# A nanobody against the Thetidibacter halocola tail fiber protein

The nanobody covered a largely hydrophobic surface of the tail fiber protein from Thetidibacter halocola, formed by a strand near the N-terminus, a tyrosine on another strand and the neighboring loops. The target sequence may represent only one domain of the protein.

Target sequence: MESYTGTIWLFGGNFCPVGTLPADGRTIAIQEYTALFSLFGTVYGGDGRTNFNLPNIPGPVDGTRYCVNFLGQYPSRS

Starting nanobody: DVQLVESGGGSVQAGGSLRLSCAASGRTSSTSEYAWFRQAPGKEREFVVAIRLIDGSASYADSVKGRFTISVDNAKDTVYLQMNSLKPEDTAVYYCAAIRIFIRRGKVIYYWGLGTQVTVSS

Here is the predicted structure of the unmutated complex.
Amino acid sequence: MESYTGTIWLFGGNFCPVGTLPADGRTIAIQEYTALFSLFGTVYGGDGRTNFNLPNIPGPVDGTRYCVNFLGQYPSRS
Amino acid sequence: DVQLVESGGGSVQAGGSLRLSCAASGRTSSTSEYAWFRQAPGKEREFVVAIRLIDGSASYADSVKGRFTISVDNAKDTVYLQMNSLKPEDTAVYYCAAIRIFIRRGKVIYYWGLGTQVTVSS
Repeated sequence: MESYTGTIWLFGGNFCPVGTLPADGRTIAIQEYTALFSLFGTVYGGDGRTNFNLPNIPGPVDGTRYCVNFLGQYPSRS
Repeated sequence: DVQLVESGGGSVQAGGSLRLSCAASGRTSSTSEYAWFRQAPGKEREFVVAIRLIDGSASYADSVKGRFTISVDNAKDTVYLQMNSLKPEDTAVYYCAAIRIFIRRGKVIYYWGLGTQVTVSS
């Protein structure tokens, strides 16, 4: 089973893997991330017209971060 | 509400192997990930590896990639860390963690074990 859009994962680096974004509270465009918007709406902020926010979830120790999957259930079509 | 007990630590010479176990008990059904962390004396706790239970994929720290392997036996609620090609810099107390992720609330809860000592001599 592949990862679902909107799931988050702990990663041990200073970057998030391809197909994910940092869960650092950033504002992102609805047009670029429509599947995430359908799941999160403006729960974490944003204007809900052109943008919305990701959750802000820090990693448990320095050098880690949470990453939000945006490619959905079947990322193998890359 | 999850209790974690690590075992399998000990002393080994460089190049050797150890297998750590972490037995989870309590309300384990809502756990999103298991992870291993380590802390050497006088240093900050650092990430070693995490495994996502939904699909079994793992994320390793660069310093252990290719040498360490995490696995989970869901029937026994037990997490393993197979540590191969051990180096003196792997010496640390190793902690098991259970991670519950509440995505709708933007919240993560951590449950920590008490740790098991691993010592690698040159």

The structures were computed, as was the direction of each change in binding, and no measurement confirmed either. Residues are numbered sequentially along each chain, without an antibody numbering scheme.

At the start, the binder's CDR1 and CDR2 met the target's N-terminal stretch, CDR3 reached from target Ile8 to Tyr44 and Tyr66, and the framework covered target Pro60 and Val61. Each candidate carried substitutions in the binder and was compared with the incumbent, the best design up to that point.

## Ser32 to Asn, Phe102 to Leu and Tyr110 to Glu

Ser32 in CDR1 and Phe102 in CDR3 had no steady target contact, while Tyr110 in CDR3 rested on target Pro60 and hydrogen-bonded to target Tyr66. Upon these substitutions, the complex was predicted to form far less readily. No reliable binding geometry emerged. Losing the ring at 110 or reshaping the loops could each have contributed.

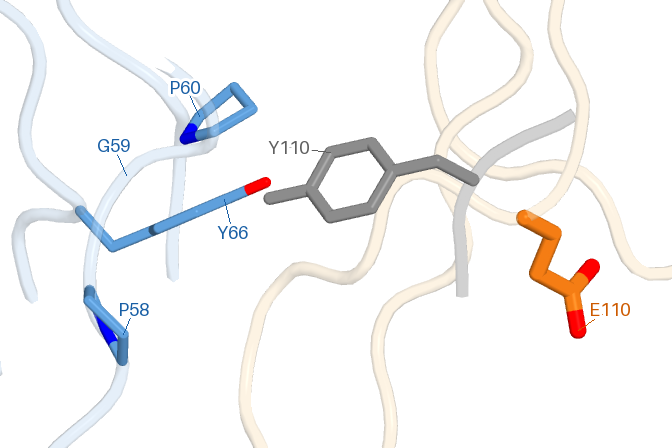
Tyr110 to Glu, laid onto the earlier pose near target Pro60 and Tyr66, with the old side chain gray, the new one orange and target residues blue. Dashes in these pictures mark polar contacts in a single prediction; the description keeps to bonds found in a majority of the models.

## Arg52 to Gln, Ile103 to Tyr and Tyr110 to Glu

Arg52 in CDR2 lay against target Trp9. Ile103 in CDR3 touched target Ile8 and Phe40, and its backbone bonded to target Tyr44. Tyr110 still met target Pro60 and Tyr66. When all three were replaced, the modelled complex was much weaker. Its geometry was uncertain, and no single substitution could be blamed.

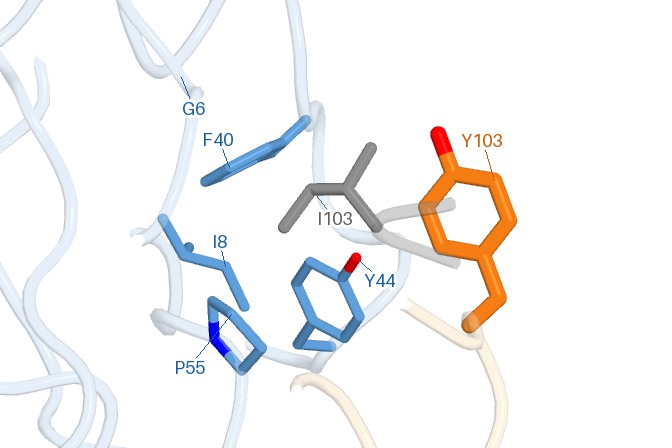
Ile103 to Tyr, laid onto the earlier pose near target Ile8, Phe40 and Tyr44.

## Ser59 to Thr

Ser59 in CDR2 touched target Phe11 and hydrogen-bonded to the backbone of target Gly12. Here threonine lowered predicted binding, and the binder could not be placed reliably. Threonine keeps the hydroxyl, but its added methyl group may have been hard to fit so close to the target backbone.

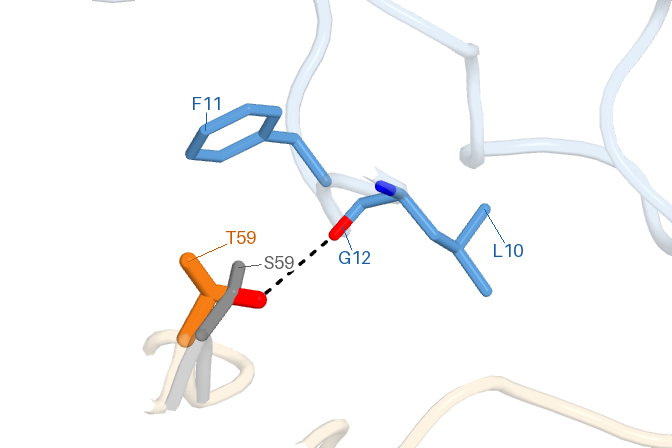
Ser59 to Thr beside target Leu10, Phe11 and Gly12.

## Tyr110 to Phe

This candidate removed only the hydroxyl of Tyr110, whose partners were target Pro60 and Tyr66. Compared with the incumbent, it showed a loss of predicted affinity and had no dependable pose. A ring alone was apparently insufficient, which suggested that the hydrogen bond to target Tyr66 mattered.

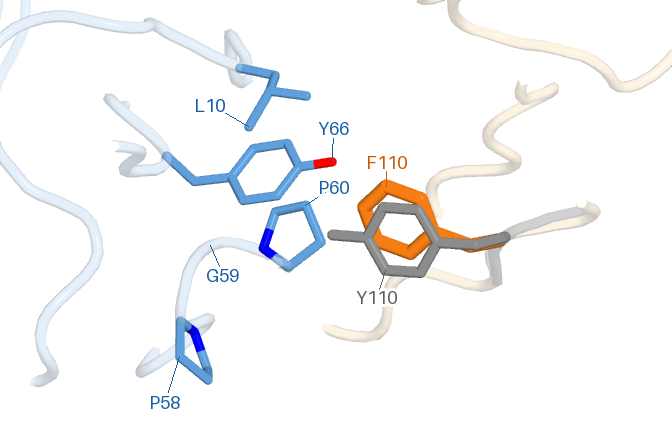
Tyr110 to Phe beside target Pro60 and Tyr66.

## Gly106 to Asp and Tyr110 to Val

Gly106 in CDR3 grazed target Tyr44 and Ile57, and Tyr110 bridged target Pro60 and Tyr66. The computed verdict on this pair was a loss of binding, with the pose unresolved. Valine has no side-chain hydrogen-bonding group, and aspartate put a charge near hydrophobic residues, so either could have been responsible.

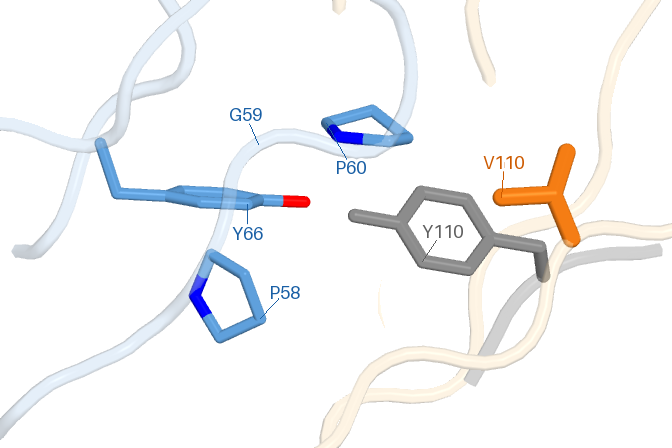
Tyr110 to Val beside target Pro60 and Tyr66.

## Arg52 to Ser, Asp55 to Lys and Tyr110 to Met

Arg52 contacted target Trp9, Asp55 in CDR2 hydrogen-bonded to target Ser3, and Tyr110 bonded to target Tyr66. With these substitutions, predicted binding weakened sharply. The model offered no trustworthy contacts. A shorter side chain at 52, a reversed charge at 55 and a missing hydroxyl at 110 were all plausible causes.

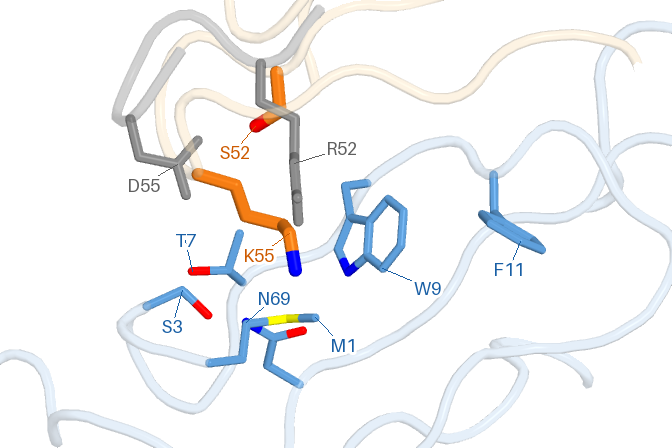
Arg52 to Ser and Asp55 to Lys near target Ser3, Trp9 and Phe11.

## Arg104 to Lys

Arg104 in CDR3 only brushed target Val43 and Tyr44. Upon the change to lysine, the complex was predicted to form about as readily, and the incumbent stayed. Lys104 bonded to target Tyr44 through its backbone, which needs no particular side chain. Either positive residue seemed acceptable at this edge.

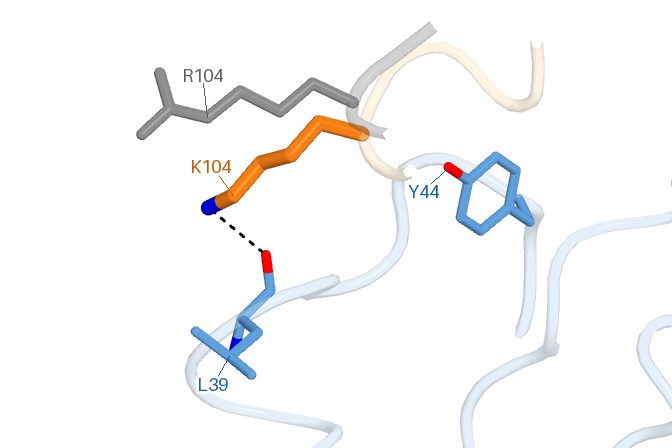
Arg104 to Lys near target Leu39 and Tyr44.

## Ile99 to Pro and Ile101 to Val

In CDR3, Ile99 lightly touched target Leu10 and Tyr66, and Ile101 sat against target Ile8. When both were replaced, the computed complex was far weaker and lacked a settled pose. Proline may have distorted the base of the loop, although valine's shorter reach could also have counted.

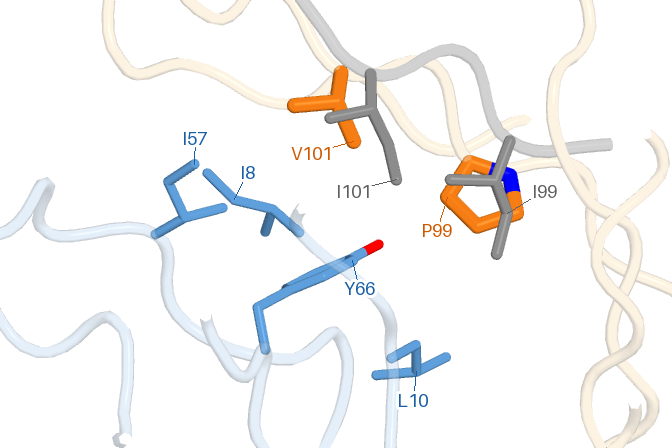
Ile99 to Pro and Ile101 to Val near target Ile8, Leu10 and Tyr66.

## Ile101 to Thr

This candidate changed only Ile101, the neighbor of target Ile8. Here threonine raised predicted binding, and the candidate became the incumbent. Thr101, smaller and more polar but still branched, kept the contact with target Ile8. The contacts did not explain the gain.

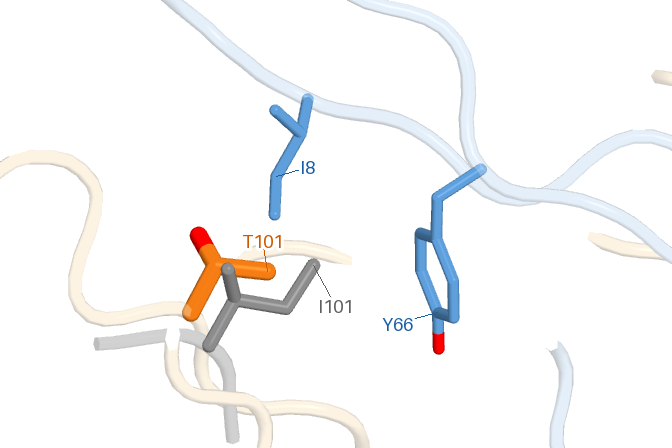
Ile101 to Thr beside target Ile8 and Tyr66.

## Ile103 to Tyr

In the new incumbent, Ile103 touched target Phe40 and bonded through its backbone to target Tyr44. By comparison, the binder carrying tyrosine showed a loss of predicted affinity. Tyr103 kept the backbone bond but left target Phe40 for Thr7 and Ile8, while binder Thr101 lost target Ile8. In this setting, the larger ring may have displaced its neighbor.

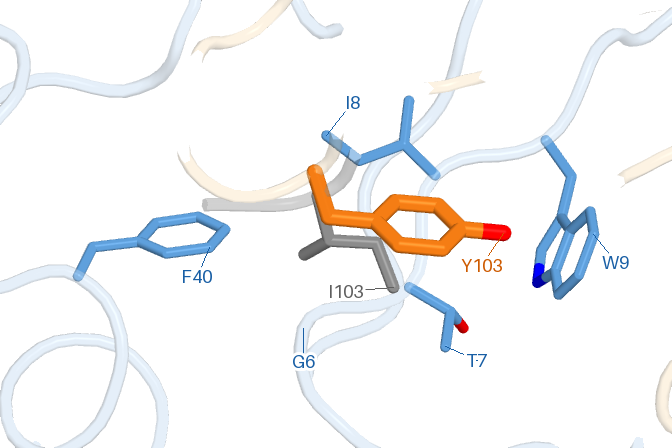
Ile103 to Tyr near target Thr7, Ile8 and Phe40.

## Ile103 to Tyr, Val108 to Ala and Tyr110 to Glu

Ile103 again started against target Phe40 and Tyr44. Val108 in CDR3 touched target Ile57 and Tyr66, and Tyr110 contacted target Pro60 and Tyr66. The computed verdict was a gain in binding, and all three substitutions were carried forward.

Tyr103 reached both target Ile8 and Phe40 and kept its backbone bond. Ala108 retained only target Tyr66, while Glu110 preserved the Pro60 contact and the hydrogen bond to Tyr66. Binder Phe37 and Ile99 closed onto target Leu10, and Ile99 also onto Tyr66.

Since Tyr103 alone had fared worse, the difference lay with Ala108, Glu110 or both, whose smaller side chains perhaps let CDR3 settle closer. Glu110 had also appeared in earlier losses, so its value seemed to depend on the accompanying substitutions.

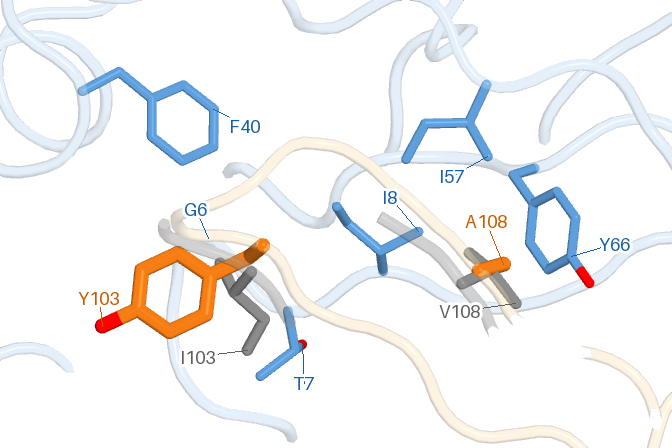
Ile103 to Tyr and Val108 to Ala near target Ile8, Phe40, Ile57 and Tyr66.

## Ala35 to Asp and Arg52 to Gly

Ala35 in CDR1 grazed target Leu10, and Arg52 lay against target Trp9 and Phe11. With this pair, predicted binding weakened greatly, leaving no credible pose. Aspartate brought a charge next to a leucine and glycine removed a side chain from the aromatic patch, and either could have been costly.

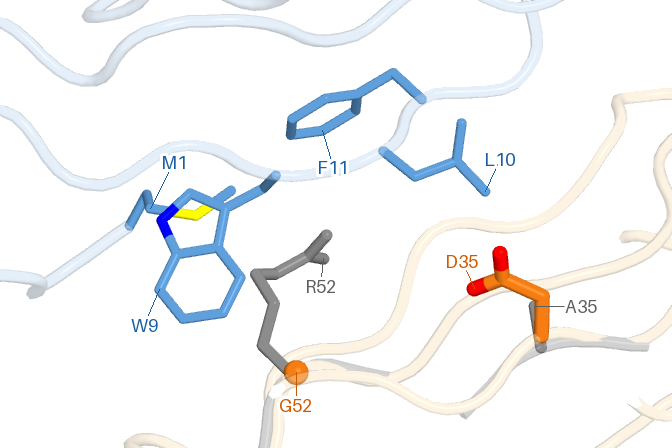
Ala35 to Asp and Arg52 to Gly, laid onto the earlier pose near target Trp9, Leu10 and Phe11.

## Tyr103 to Arg and Glu110 to Tyr

Tyr103 touched target Ile8 and Phe40, with its backbone bonded to Tyr44, and Glu110 met target Pro60 and Tyr66. Upon these substitutions, the complex was expected to form far less readily. Its arrangement was unresolved. Tyr110 had served in earlier incumbents, so a charged arginine among hydrophobic residues was the likelier problem, though it was not tested alone.

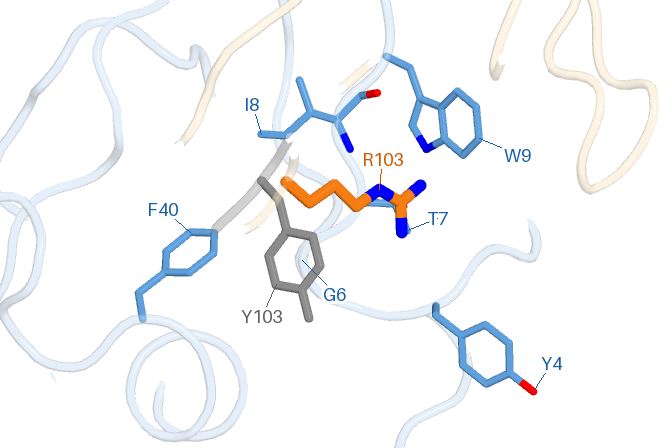
Tyr103 to Arg, laid onto the earlier pose near target Ile8, Trp9 and Phe40.

## Thr101 to Ile

Thr101 touched target Ile8 and Tyr66 and hydrogen-bonded to the Ile8 backbone. When isoleucine was restored, the modelled complex was tighter, and this candidate became the incumbent.

Ile101 kept both nonpolar contacts. Binder Tyr103 took over the bond to the target Ile8 backbone and left target Phe40, while binder Arg104 and Gly106 lost backbone bonds to target Tyr44. The preference at 101 had reversed, perhaps because Tyr103 could now supply the polar partner and free this position for hydrophobic packing.

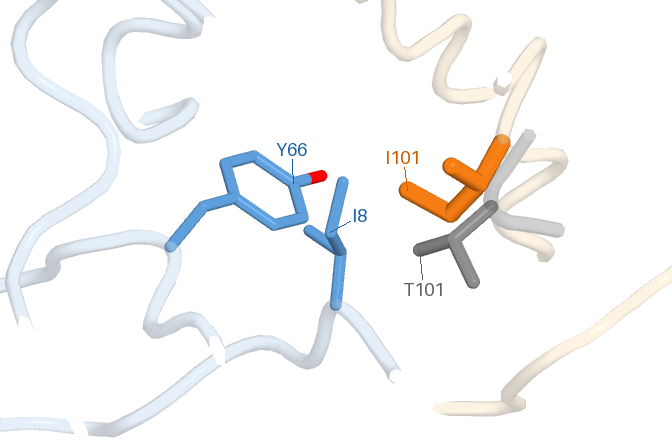
Thr101 to Ile beside target Ile8 and Tyr66.

## Arg52 to Gln

Arg52 still rested against target Trp9. Here glutamine kept predicted binding about steady and was not adopted. Gln52 held the same contact, suggesting that a fairly long side chain sufficed without a positive charge.

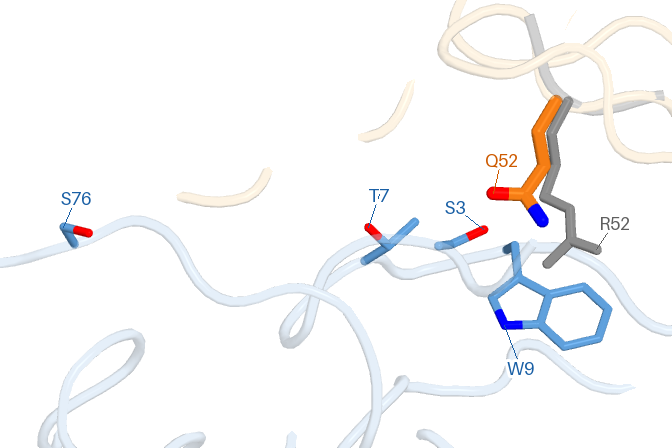
Arg52 to Gln near target Ser3, Thr7 and Trp9.

## Glu33 to Asp, Ile99 to Leu and Gly106 to Ala

Glu33 in CDR1 contacted target Trp9 and Leu10 and hydrogen-bonded to the Leu10 backbone. Ile99 touched target Leu10 and Tyr66, and Gly106 skimmed target Tyr44 and the Pro55 to Ile57 loop. Compared with the incumbent, this candidate showed a large loss of predicted affinity.

Asp33 only grazed the strand and lost the hydrogen bond, Leu99 lost target Tyr66, and binder Phe37 lost target Pro60. Ala106 gained contact with target Tyr44 and Pro55, and binder Arg52 bonded to target Thr7. These peripheral gains apparently could not offset the central losses.

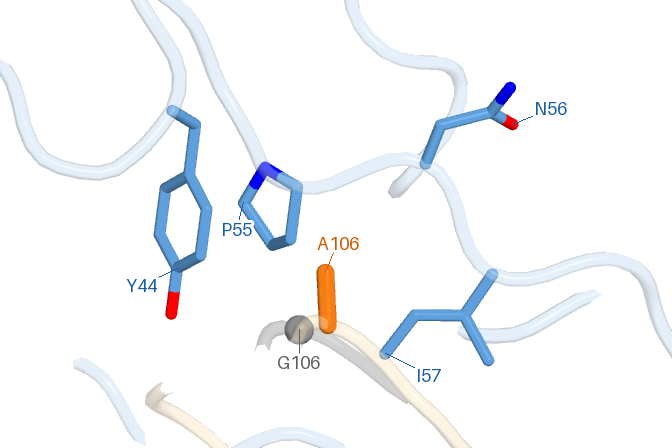
Gly106 to Ala near target Tyr44, Pro55, Asn56 and Ile57.

## Ser59 to Gly and Ile99 to Tyr

Ser59 touched target Phe11, and Ile99 sat against target Leu10 and Tyr66. The computed verdict was a large loss of binding, with no reliable placement of the binder. Tyrosine may have been too bulky at 99, or glycine may have given up a useful contact at 59.

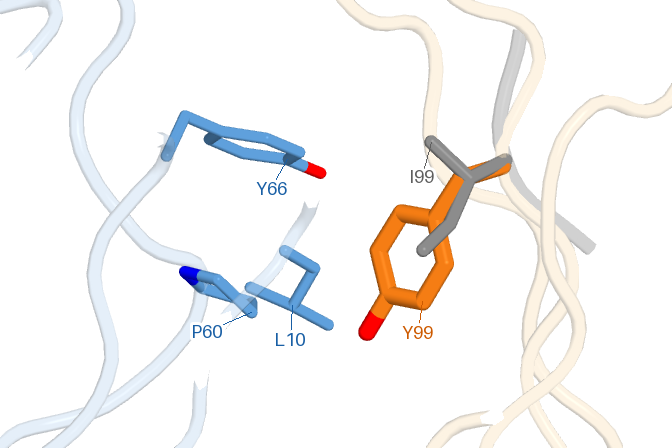
Ile99 to Tyr near target Leu10, Pro60 and Tyr66.

## Glu33 to Gln and Asp55 to Ser

Glu33 held target Trp9 and Leu10, including the bond to the Leu10 backbone, while Asp55 by then only brushed target Tyr4. With these substitutions, predicted binding improved, and both were kept.

Gln33 preserved the contacts of glutamate, and Ser55 grazed target Met1 and Glu2. Binder Phe37 and Phe47 lost contact with target Leu10. Removing negative charge beside the hydrophobic strand or near target Glu2 may have helped, but neither substitution was tested alone.

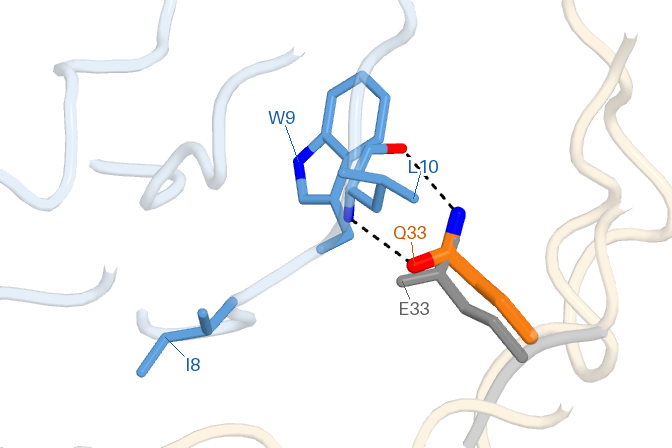
Glu33 to Gln beside target Ile8, Trp9 and Leu10.

## The best design

The last incumbent was the best overall, with a confidently modelled interface and far better predicted binding than the start. It carried Glu33 to Gln, Asp55 to Ser, Ile103 to Tyr, Val108 to Ala and Tyr110 to Glu, with position 101 back at isoleucine.

Final nanobody: DVQLVESGGGSVQAGGSLRLSCAASGRTSSTSQYAWFRQAPGKEREFVVAIRLISGSASYADSVKGRFTISVDNAKDTVYLQMNSLKPEDTAVYYCAAIRIFYRRGKAIEYWGLGTQVTVSS

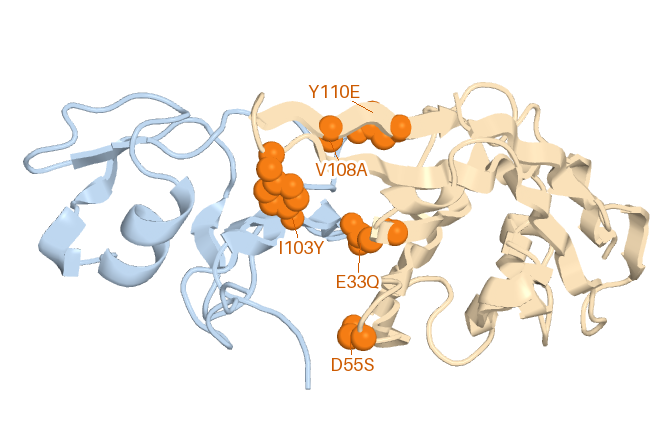
The final complex, with the target pale blue, the binder pale orange and side chains that differ from the start as orange spheres.

## What the predictions favored

The interface centered on target Ile8, Trp9, Leu10 and Tyr66, and the predictions favored nonpolar cover combined with well-placed hydrogen bonds. Binder position 33 suited a side chain long enough to bond to the target Leu10 backbone, with glutamine in the best design. Position 52 accepted arginine or glutamine against target Trp9. Framework Phe37, Arg45 and Phe47 covered target Gly12, Pro60, Val61 and Thr64 and were never varied.

In CDR3, the favored set was isoleucine at 99 and 101, tyrosine at 103 bonding to the target Ile8 backbone, a small alanine at 108, and glutamate at 110 bonding to target Tyr66. These choices were interdependent: Tyr103 was predicted to weaken binding when introduced alone, and the better residue at 101 changed with its neighbors.

The predictions argued against threonine at 59 and against losing the hydrogen-bonding group at 110. With less certainty, because these came in combinations, they also disfavored shortening 33 or 52, placing a charge at 35, 103 or 106, and replacing Ile99 with proline, leucine or tyrosine.